# Editing an antibody Fv against a Colletotrichum cupin protein

The target is a ChrR-like cupin domain-containing protein from the fungus Colletotrichum, and the sequence used may be a single domain of it. Its site combines N-terminal residues, neighbouring strands and loops, and a helix, mixing hydrophobic and charged side chains.

Target sequence: MPLAPKVWIKLVKLSPETGSYTVIVRAEKGGVLPRHRHIESAEIYVIRGDGKHPQTGHFAQGDYVSERKGAVHDPLVFEDEVEMFMMSNGPSAFIDDEGRDLFLMDVPMLQHLADSTSEATCLCEDLNIS

Starting Fv: VH: QVQLVQSGAEVKKPGASVKVSCKASGYFIYLRNIHWVRQAPGQGLEYMGWIALYSREANYAQKFQGRVTMTRDTSISTVYMEVRRLRSDDTAVYYCATEPGYNLVWGQGTLVTVSS VL: DIVMTQSPSSLSASVGDRVTITCRASQNVDNDLHWYQHEPGKAPKLLIYAASNLHGGVTSRFSGSGSGTDFTLTISTLQPEDFATYYCLQDYTSLWTFGGGTKVDIK

Predicted structure:
Amino acid sequence: MPLAPKVWIKLVKLSPETGSYTVIVRAEKGGVLPRHRHIESAEIYVIRGDGKHPQTGHFAQGDYVSERKGAVHDPLVFEDEVEMFMMSNGPSAFIDDEGRDLFLMDVPMLQHLADSTSEATCLCEDLNIS
Amino acid sequence: QVQLVQSGAEVKKPGASVKVSCKASGYFIYLRNIHWVRQAPGQGLEYMGWIALYSREANYAQKFQGRVTMTRDTSISTVYMEVRRLRSDDTAVYYCATEPGYNLVWGQGTLVTVSS
Amino acid sequence: DIVMTQSPSSLSASVGDRVTITCRASQNVDNDLHWYQHEPGKAPKLLIYAASNLHGGVTSRFSGSGSGTDFTLTISTLQPEDFATYYCLQDYTSLWTFGGGTKVDIK
Repeated sequence: MPLAPKVWIKLVKLSPETGSYTVIVRAEKGGVLPRHRHIESAEIYVIRGDGKHPQTGHFAQGDYVSERKGAVHDPLVFEDEVEMFMMSNGPSAFIDDEGRDLFLMDVPMLQHLADSTSEATCLCEDLNIS
Repeated sequence: QVQLVQSGAEVKKPGASVKVSCKASGYFIYLRNIHWVRQAPGQGLEYMGWIALYSREANYAQKFQGRVTMTRDTSISTVYMEVRRLRSDDTAVYYCATEPGYNLVWGQGTLVTVSS
Repeated sequence: DIVMTQSPSSLSASVGDRVTITCRASQNVDNDLHWYQHEPGKAPKLLIYAASNLHGGVTSRFSGSGSGTDFTLTISTLQPEDFATYYCLQDYTSLWTFGGGTKVDIK
């Protein structure tokens, strides 16, 4: 499902009990992941591709990236195609340039989107592989 | 579902300016770029530029640099496109749109007529 | 800027004809090439995204092929509702570029 300009997510696992979720993030060249705040920590594994995160530096295929609780990240512009496995321990708040919260990405929102689209069937197939 | 609703038609004189609004609704809409495209009578589609709802970043096609300003109001999920120093050849239907590809959504279009 | 050269600029065809439209990019755009059908007074309609993927609800008479710089839209059996103008669009760069359009008229 599309998240941002040339950036997609695929739902792998939703855990309502803990508020954690797992997604695969796929970005094309020129994709933008907008500014956001991790309310809880997140763990990221780079499946393929490489890039440069403004605050964590260069990353490449096989790298493991850990985002601390409360971290605020400037927008990430992908210079090449990248695919990442991300496990978030809680919500992420997307914010504008003025720091205003735009919306919260959390399990209730992701579950609602999965339930309301025909793409949920494809995401369910991927969830079964875990 | 993602939806874009534009402001109504406008009639302007040469030298004036026009400001067209585009209100967005739907999931992840705040993370989208909003693009502007126009079509003058008897002509093809002409790309104007884009603005991000999540930031103040706007980028303009070379032809429109200096005459077009795009702004946004995140509190009402609305972007604005303003054309200054209007000429008769700015008469067109103006469209806002999301990113191209399988999730592309167009606004209904706004006719701007520039006549003396 | 990436220039999209669309060919032909117009054509006349009969119902039942096979129609082929081409789009050439001035530099590599990978598969970031999309095809639109456009009727005056209406918003453009997406037919094919990412070079070859048929958009949902679009008839399978439409197909797309190509990658890199050379792309083709094919209408296998032209129908009365297919008389329109067709545009290619690249979004490989953040600023889009449209092809010049191909008007398909009834013979």

Binder residues are marked HC (heavy chain) or LC (light chain), and unmarked residues belong to the target. Numbering is sequential along each chain. All structures and effects described here are a model's predictions, unverified by experiment.

Each trial was built on, and compared with, the best design so far, called the working design.

## Trial 1: HC L31F

The HC L31F mutation was predicted to severely compromise affinity for the target. In CDR-H1, leucine had nestled among L3, A4, P34, F94 and F103, whereas the variant could not be docked reliably. This hydrophobic pocket probably lacked room for a ring, and leucine stayed.

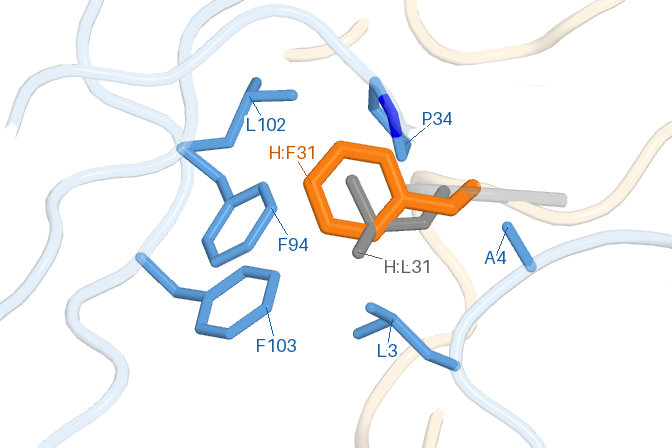
HC L31F with L3, A4, P34, F94 and F103, showing the old side chain in gray, the new in orange and target residues in blue. Here and below, any dashes link polar atoms that lie close in one sampled model; the text follows the consensus of the predictions, so the two can differ.

## Trial 2: LC D91S

With LC D91S, the predicted affinity rose. This CDR-L3 position hydrogen-bonded to K6 through its backbone both before and after. Elsewhere, HC Y102 gained a hydrogen bond to E28, while HC N33 loosened from P5 and HC N103 from P2. The benefit may therefore have been indirect. Serine was carried forward.

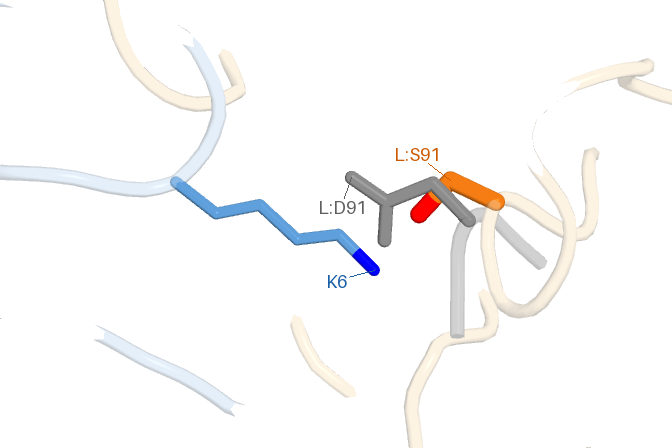
LC D91S with K6.

## Trial 3: HC L31I

HC L31I was a strongly affinity-reducing change in the model and was discarded. No dependable complex emerged to replace leucine's fit in the pocket. Isoleucine is the same size but branches nearer the backbone, so shape apparently mattered as well as bulk.

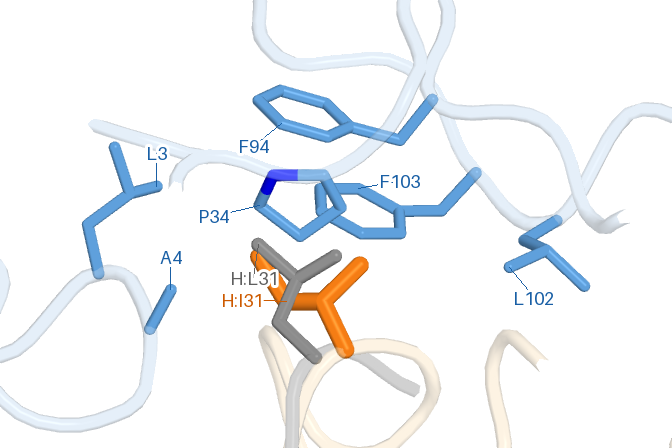
HC L31I with L3, A4, P34, F94 and F103.

## Trial 4: HC Y54R

The HC Y54R mutation sharply weakened predicted binding and left the complex's arrangement uncertain. The CDR-H2 tyrosine had rested against P5, V32 and P34, a nonpolar patch likely to suit an aromatic face better than a flexible, charged chain. The edit was dropped.

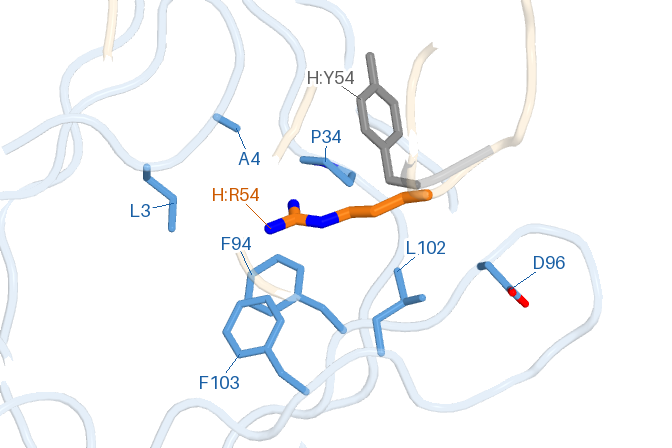
HC Y54R laid onto the earlier design's pose, with L3, A4, P34 and F94.

## Trial 5: HC Y27R

With HC Y27R, computed affinity fell steeply. In CDR-H1, tyrosine had lain against H112 and L113 and hydrogen-bonded to H112. The variant had no trustworthy placement, perhaps because arginine could not replace the ring against the helix. Tyrosine was retained.

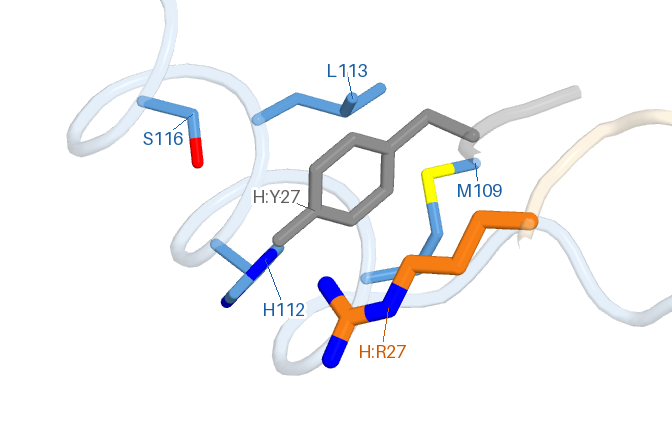
HC Y27R with M109, H112, L113 and S116.

## Trial 6: HC R32K

HC R32K was predicted to be a heavily affinity-reducing change and was rejected. The CDR-H1 arginine had hydrogen-bonded to the backbone of L3, and with lysine the model settled on no convincing complex. Positive charge alone evidently did not suffice.

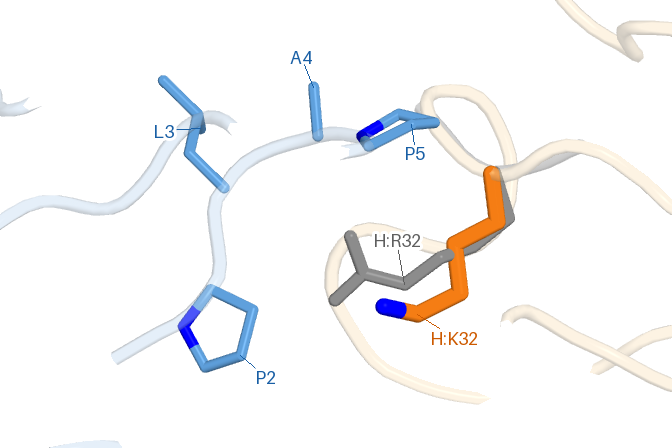
HC R32K with P2, L3, A4 and P5.

## Trial 7: HC Y30L/R32K/N33Y/Y102H

The HC Y30L/R32K/N33Y/Y102H mutations together greatly compromised predicted affinity, and none was kept. Beforehand, HC Y30 had touched L102 and F103, HC R32 had bonded to L3, HC N33 had grazed P5, and HC Y102 had met W8 and E28. The variant's position was unresolved. HC R32K alone had been similarly damaging, so little could be learned about the other edits.

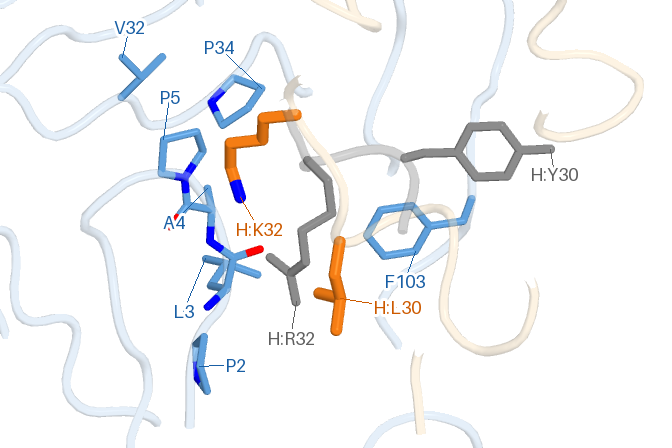
HC R32K and Y30L laid onto the earlier design's pose, with P2, L3, P34 and F103.

## Trial 8: HC Y54W

With HC Y54W, modelled affinity increased. Tryptophan kept tyrosine's contacts with V32 and P34, exchanged P5 for P75, and formed a backbone-to-backbone hydrogen bond with D97. HC N33 also regained P5. Unlike arginine, the broader ring plausibly covered the nonpolar patch well, and it joined the working design.

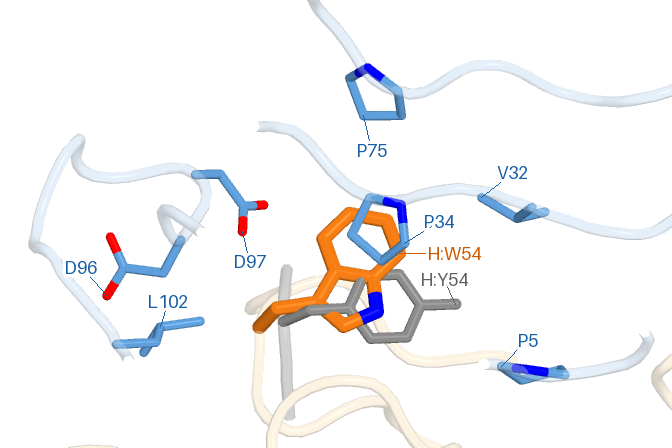
HC Y54W with P5, V32, P34, P75 and D97.

## Trial 9: HC S55W

HC S55W was a severely affinity-reducing change by prediction. The small CDR-H2 serine had hydrogen-bonded to D97, while the variant yielded no credible binding mode. Tryptophan removed the hydroxyl and probably crowded the target's loop, and serine remained.

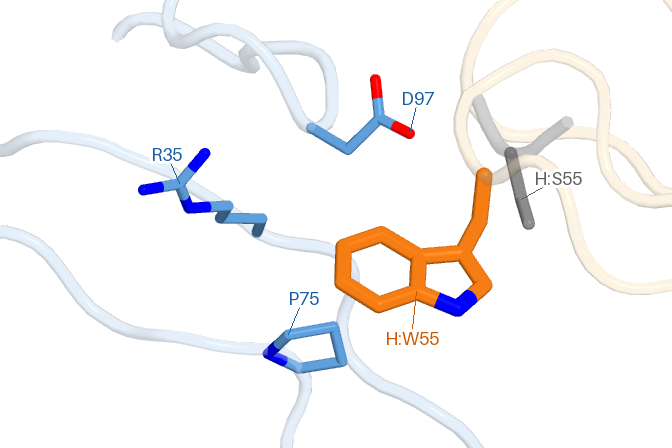
HC S55W with R35, P75 and D97.

## Trial 10: LC D30E

The LC D30E mutation essentially spared predicted affinity. The CDR-L1 aspartate had no consistent partner, and the longer glutamate only brushed K29, apparently too lightly to matter. It was not adopted.

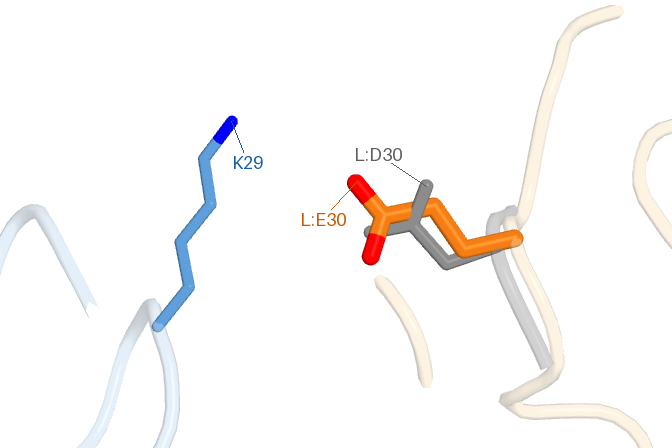
LC D30E with K29.

## Trial 11: HC N33Y

With HC N33Y alone, predicted affinity rose. Both asparagine and tyrosine contacted P5 from CDR-H1, but the larger side chain may have covered the proline better. HC R32 also recovered its hydrogen bond to the L3 backbone, and HC W54 traded P75 for P5. The edit was kept, despite having been part of an unfavourable combination earlier.

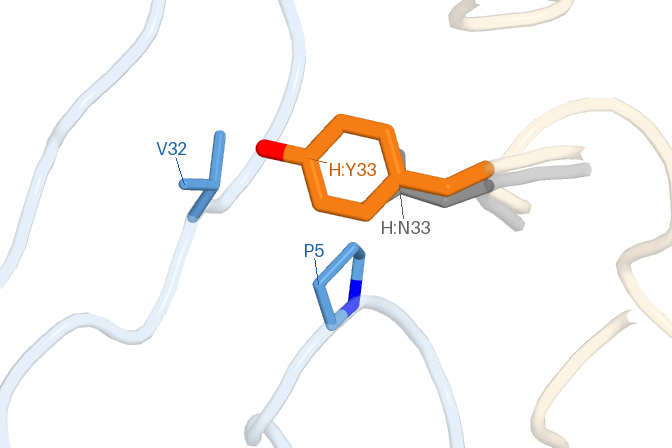
HC N33Y with P5 and V32.

## Trial 12: HC R32K

On the updated working design, HC R32K was again a strongly affinity-reducing change in the model. Arginine had hydrogen-bonded to the backbones of P2 and L3, whereas lysine reached only L3. HC Y102 lost W8 and E28, although HC T74 gained a bond to D96 and HC N103 touched P2. Arginine, which was retained, may have helped position the surrounding loops.

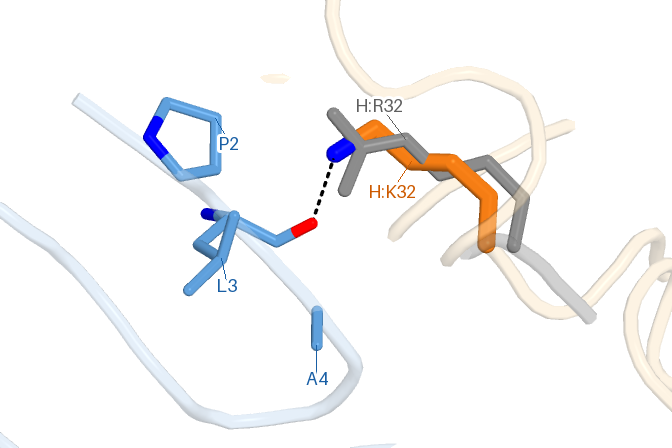
HC R32K with P2, L3 and A4.

## Trial 13: HC P100D

The HC P100D mutation left computed affinity about the same and was set aside. Proline and aspartate alike only skimmed P2 from CDR-H3. HC Y102 gained packing against E28, while HC R32 lost its bonds to P2 and L3. Those bonds alone therefore seemed insufficient to explain the preference for arginine over lysine.

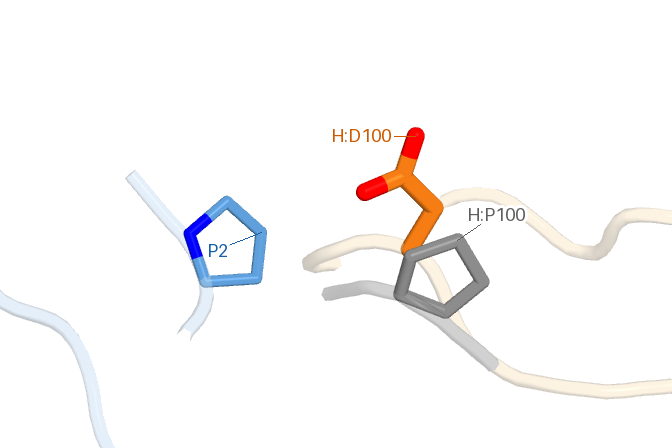
HC P100D with P2.

## Trial 14: LC D30E

With LC D30E tried again, predicted affinity stayed roughly where it was. Glutamate now formed a salt bridge with K29, where aspartate had lacked a stable contact, but HC Y27 lost its hydrogen bond to H112. The two may have offset each other, or the bridge may have been worth little. Aspartate stayed.

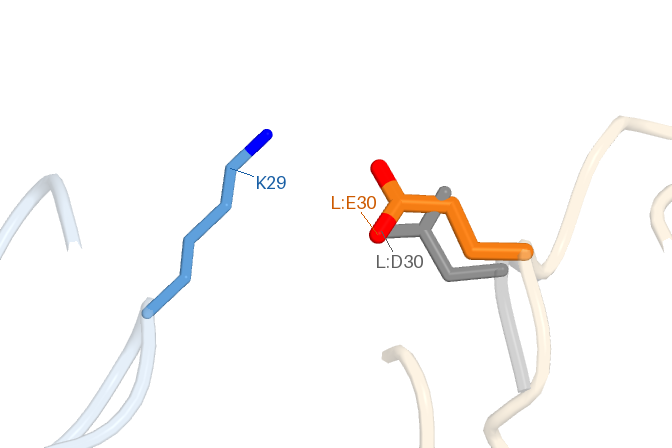
LC D30E with K29.

## Trial 15: LC N31K

LC N31K was an affinity-neutral change in the model and was not carried forward. Neither residue engaged the target consistently from this CDR-L1 position, so the added charge presumably found no partner.

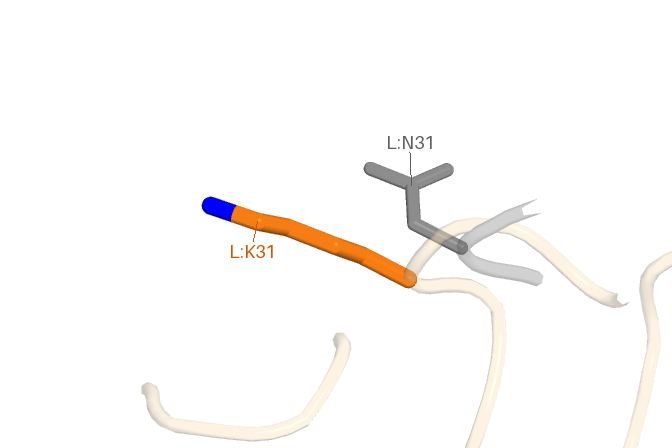
Close-up of LC N31K, with no target residue near enough to be drawn.

## Trial 16: HC Y33R/P100D and LC D32F/S91D

Together, HC Y33R/P100D and LC D32F/S91D boosted predicted affinity, and all were kept. The clearest local change was in CDR-L1. LC D32 had formed a salt bridge with K6 but sat near the like-charged E28, whereas phenylalanine lay against K6, E28 and K29. It plausibly relieved repulsion and covered the hydrocarbon portions of those side chains.

The other edited positions kept their contacts: HC R33 with P5, HC D100 faintly with P2, and the LC D91 backbone with K6. Elsewhere, LC D30 bridged to K29, HC Y102 packed against E28, HC Y27 exchanged H112 for P2, and HC R32 lost its bond to P2. No single edit could be credited with the gain.

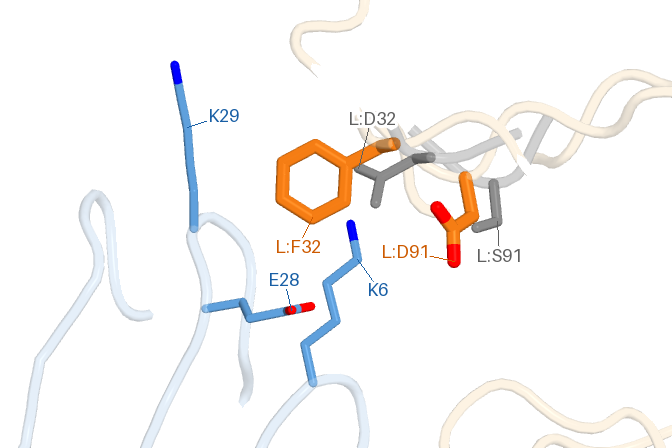
LC D32F/S91D with K6, E28 and K29.

## The final design

Trial 16 gave the best design overall, with a confidently modelled interface and far stronger predicted binding than the start. It carried HC N33R/Y54W/P100D and LC D32F, with LC 91 back at its original aspartate.

Final Fv: VH: QVQLVQSGAEVKKPGASVKVSCKASGYFIYLRRIHWVRQAPGQGLEYMGWIALWSREANYAQKFQGRVTMTRDTSISTVYMEVRRLRSDDTAVYYCATEDGYNLVWGQGTLVTVSS VL: DIVMTQSPSSLSASVGDRVTITCRASQNVDNFLHWYQHEPGKAPKLLIYAASNLHGGVTSRFSGSGSGTDFTLTISTLQPEDFATYYCLQDYTSLWTFGGGTKVDIK

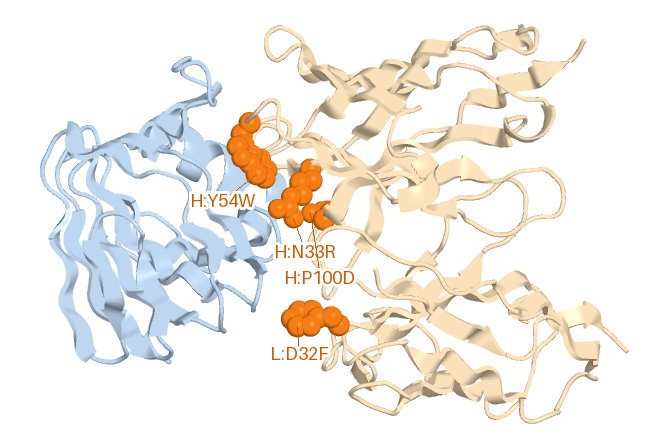
The final complex, with the target in pale blue, the binder in pale orange and side chains that differ from the start as orange spheres.

## What this target wants from a binder

The predictions favoured a hydrophobic CDR-H1, with tyrosine at HC 27 against L113 and leucine at HC 31 in the pocket around L3, P34, F94 and F103. HC F28 spread across L3, I9, F103, M105, M109 and L113, and HC Y30 covered L102 and F103, though neither was tested alone. Around P5 and P34, the model preferred tryptophan at HC 54 and a large side chain at HC 33.

Polar contacts bordered this core. Small HC S55 sat against D97, while HC R56 and framework HC R72 paired with the acidic D97–E98 loop. HC Y102 and LC Y92 hydrogen-bonded to E28 and K29, and LC 91 and 92 held K6 through their backbones. An aromatic at LC 32 looked suitable, but only appeared in combination.

The predictions argued against phenylalanine or isoleucine at HC 31, arginine at HC 27 or 54, and tryptophan at HC 55. They also favoured arginine over lysine at HC 32, even though it had no steady target contact in the final model. The single edits at LC 30, LC 31 and HC 100 made little predicted difference.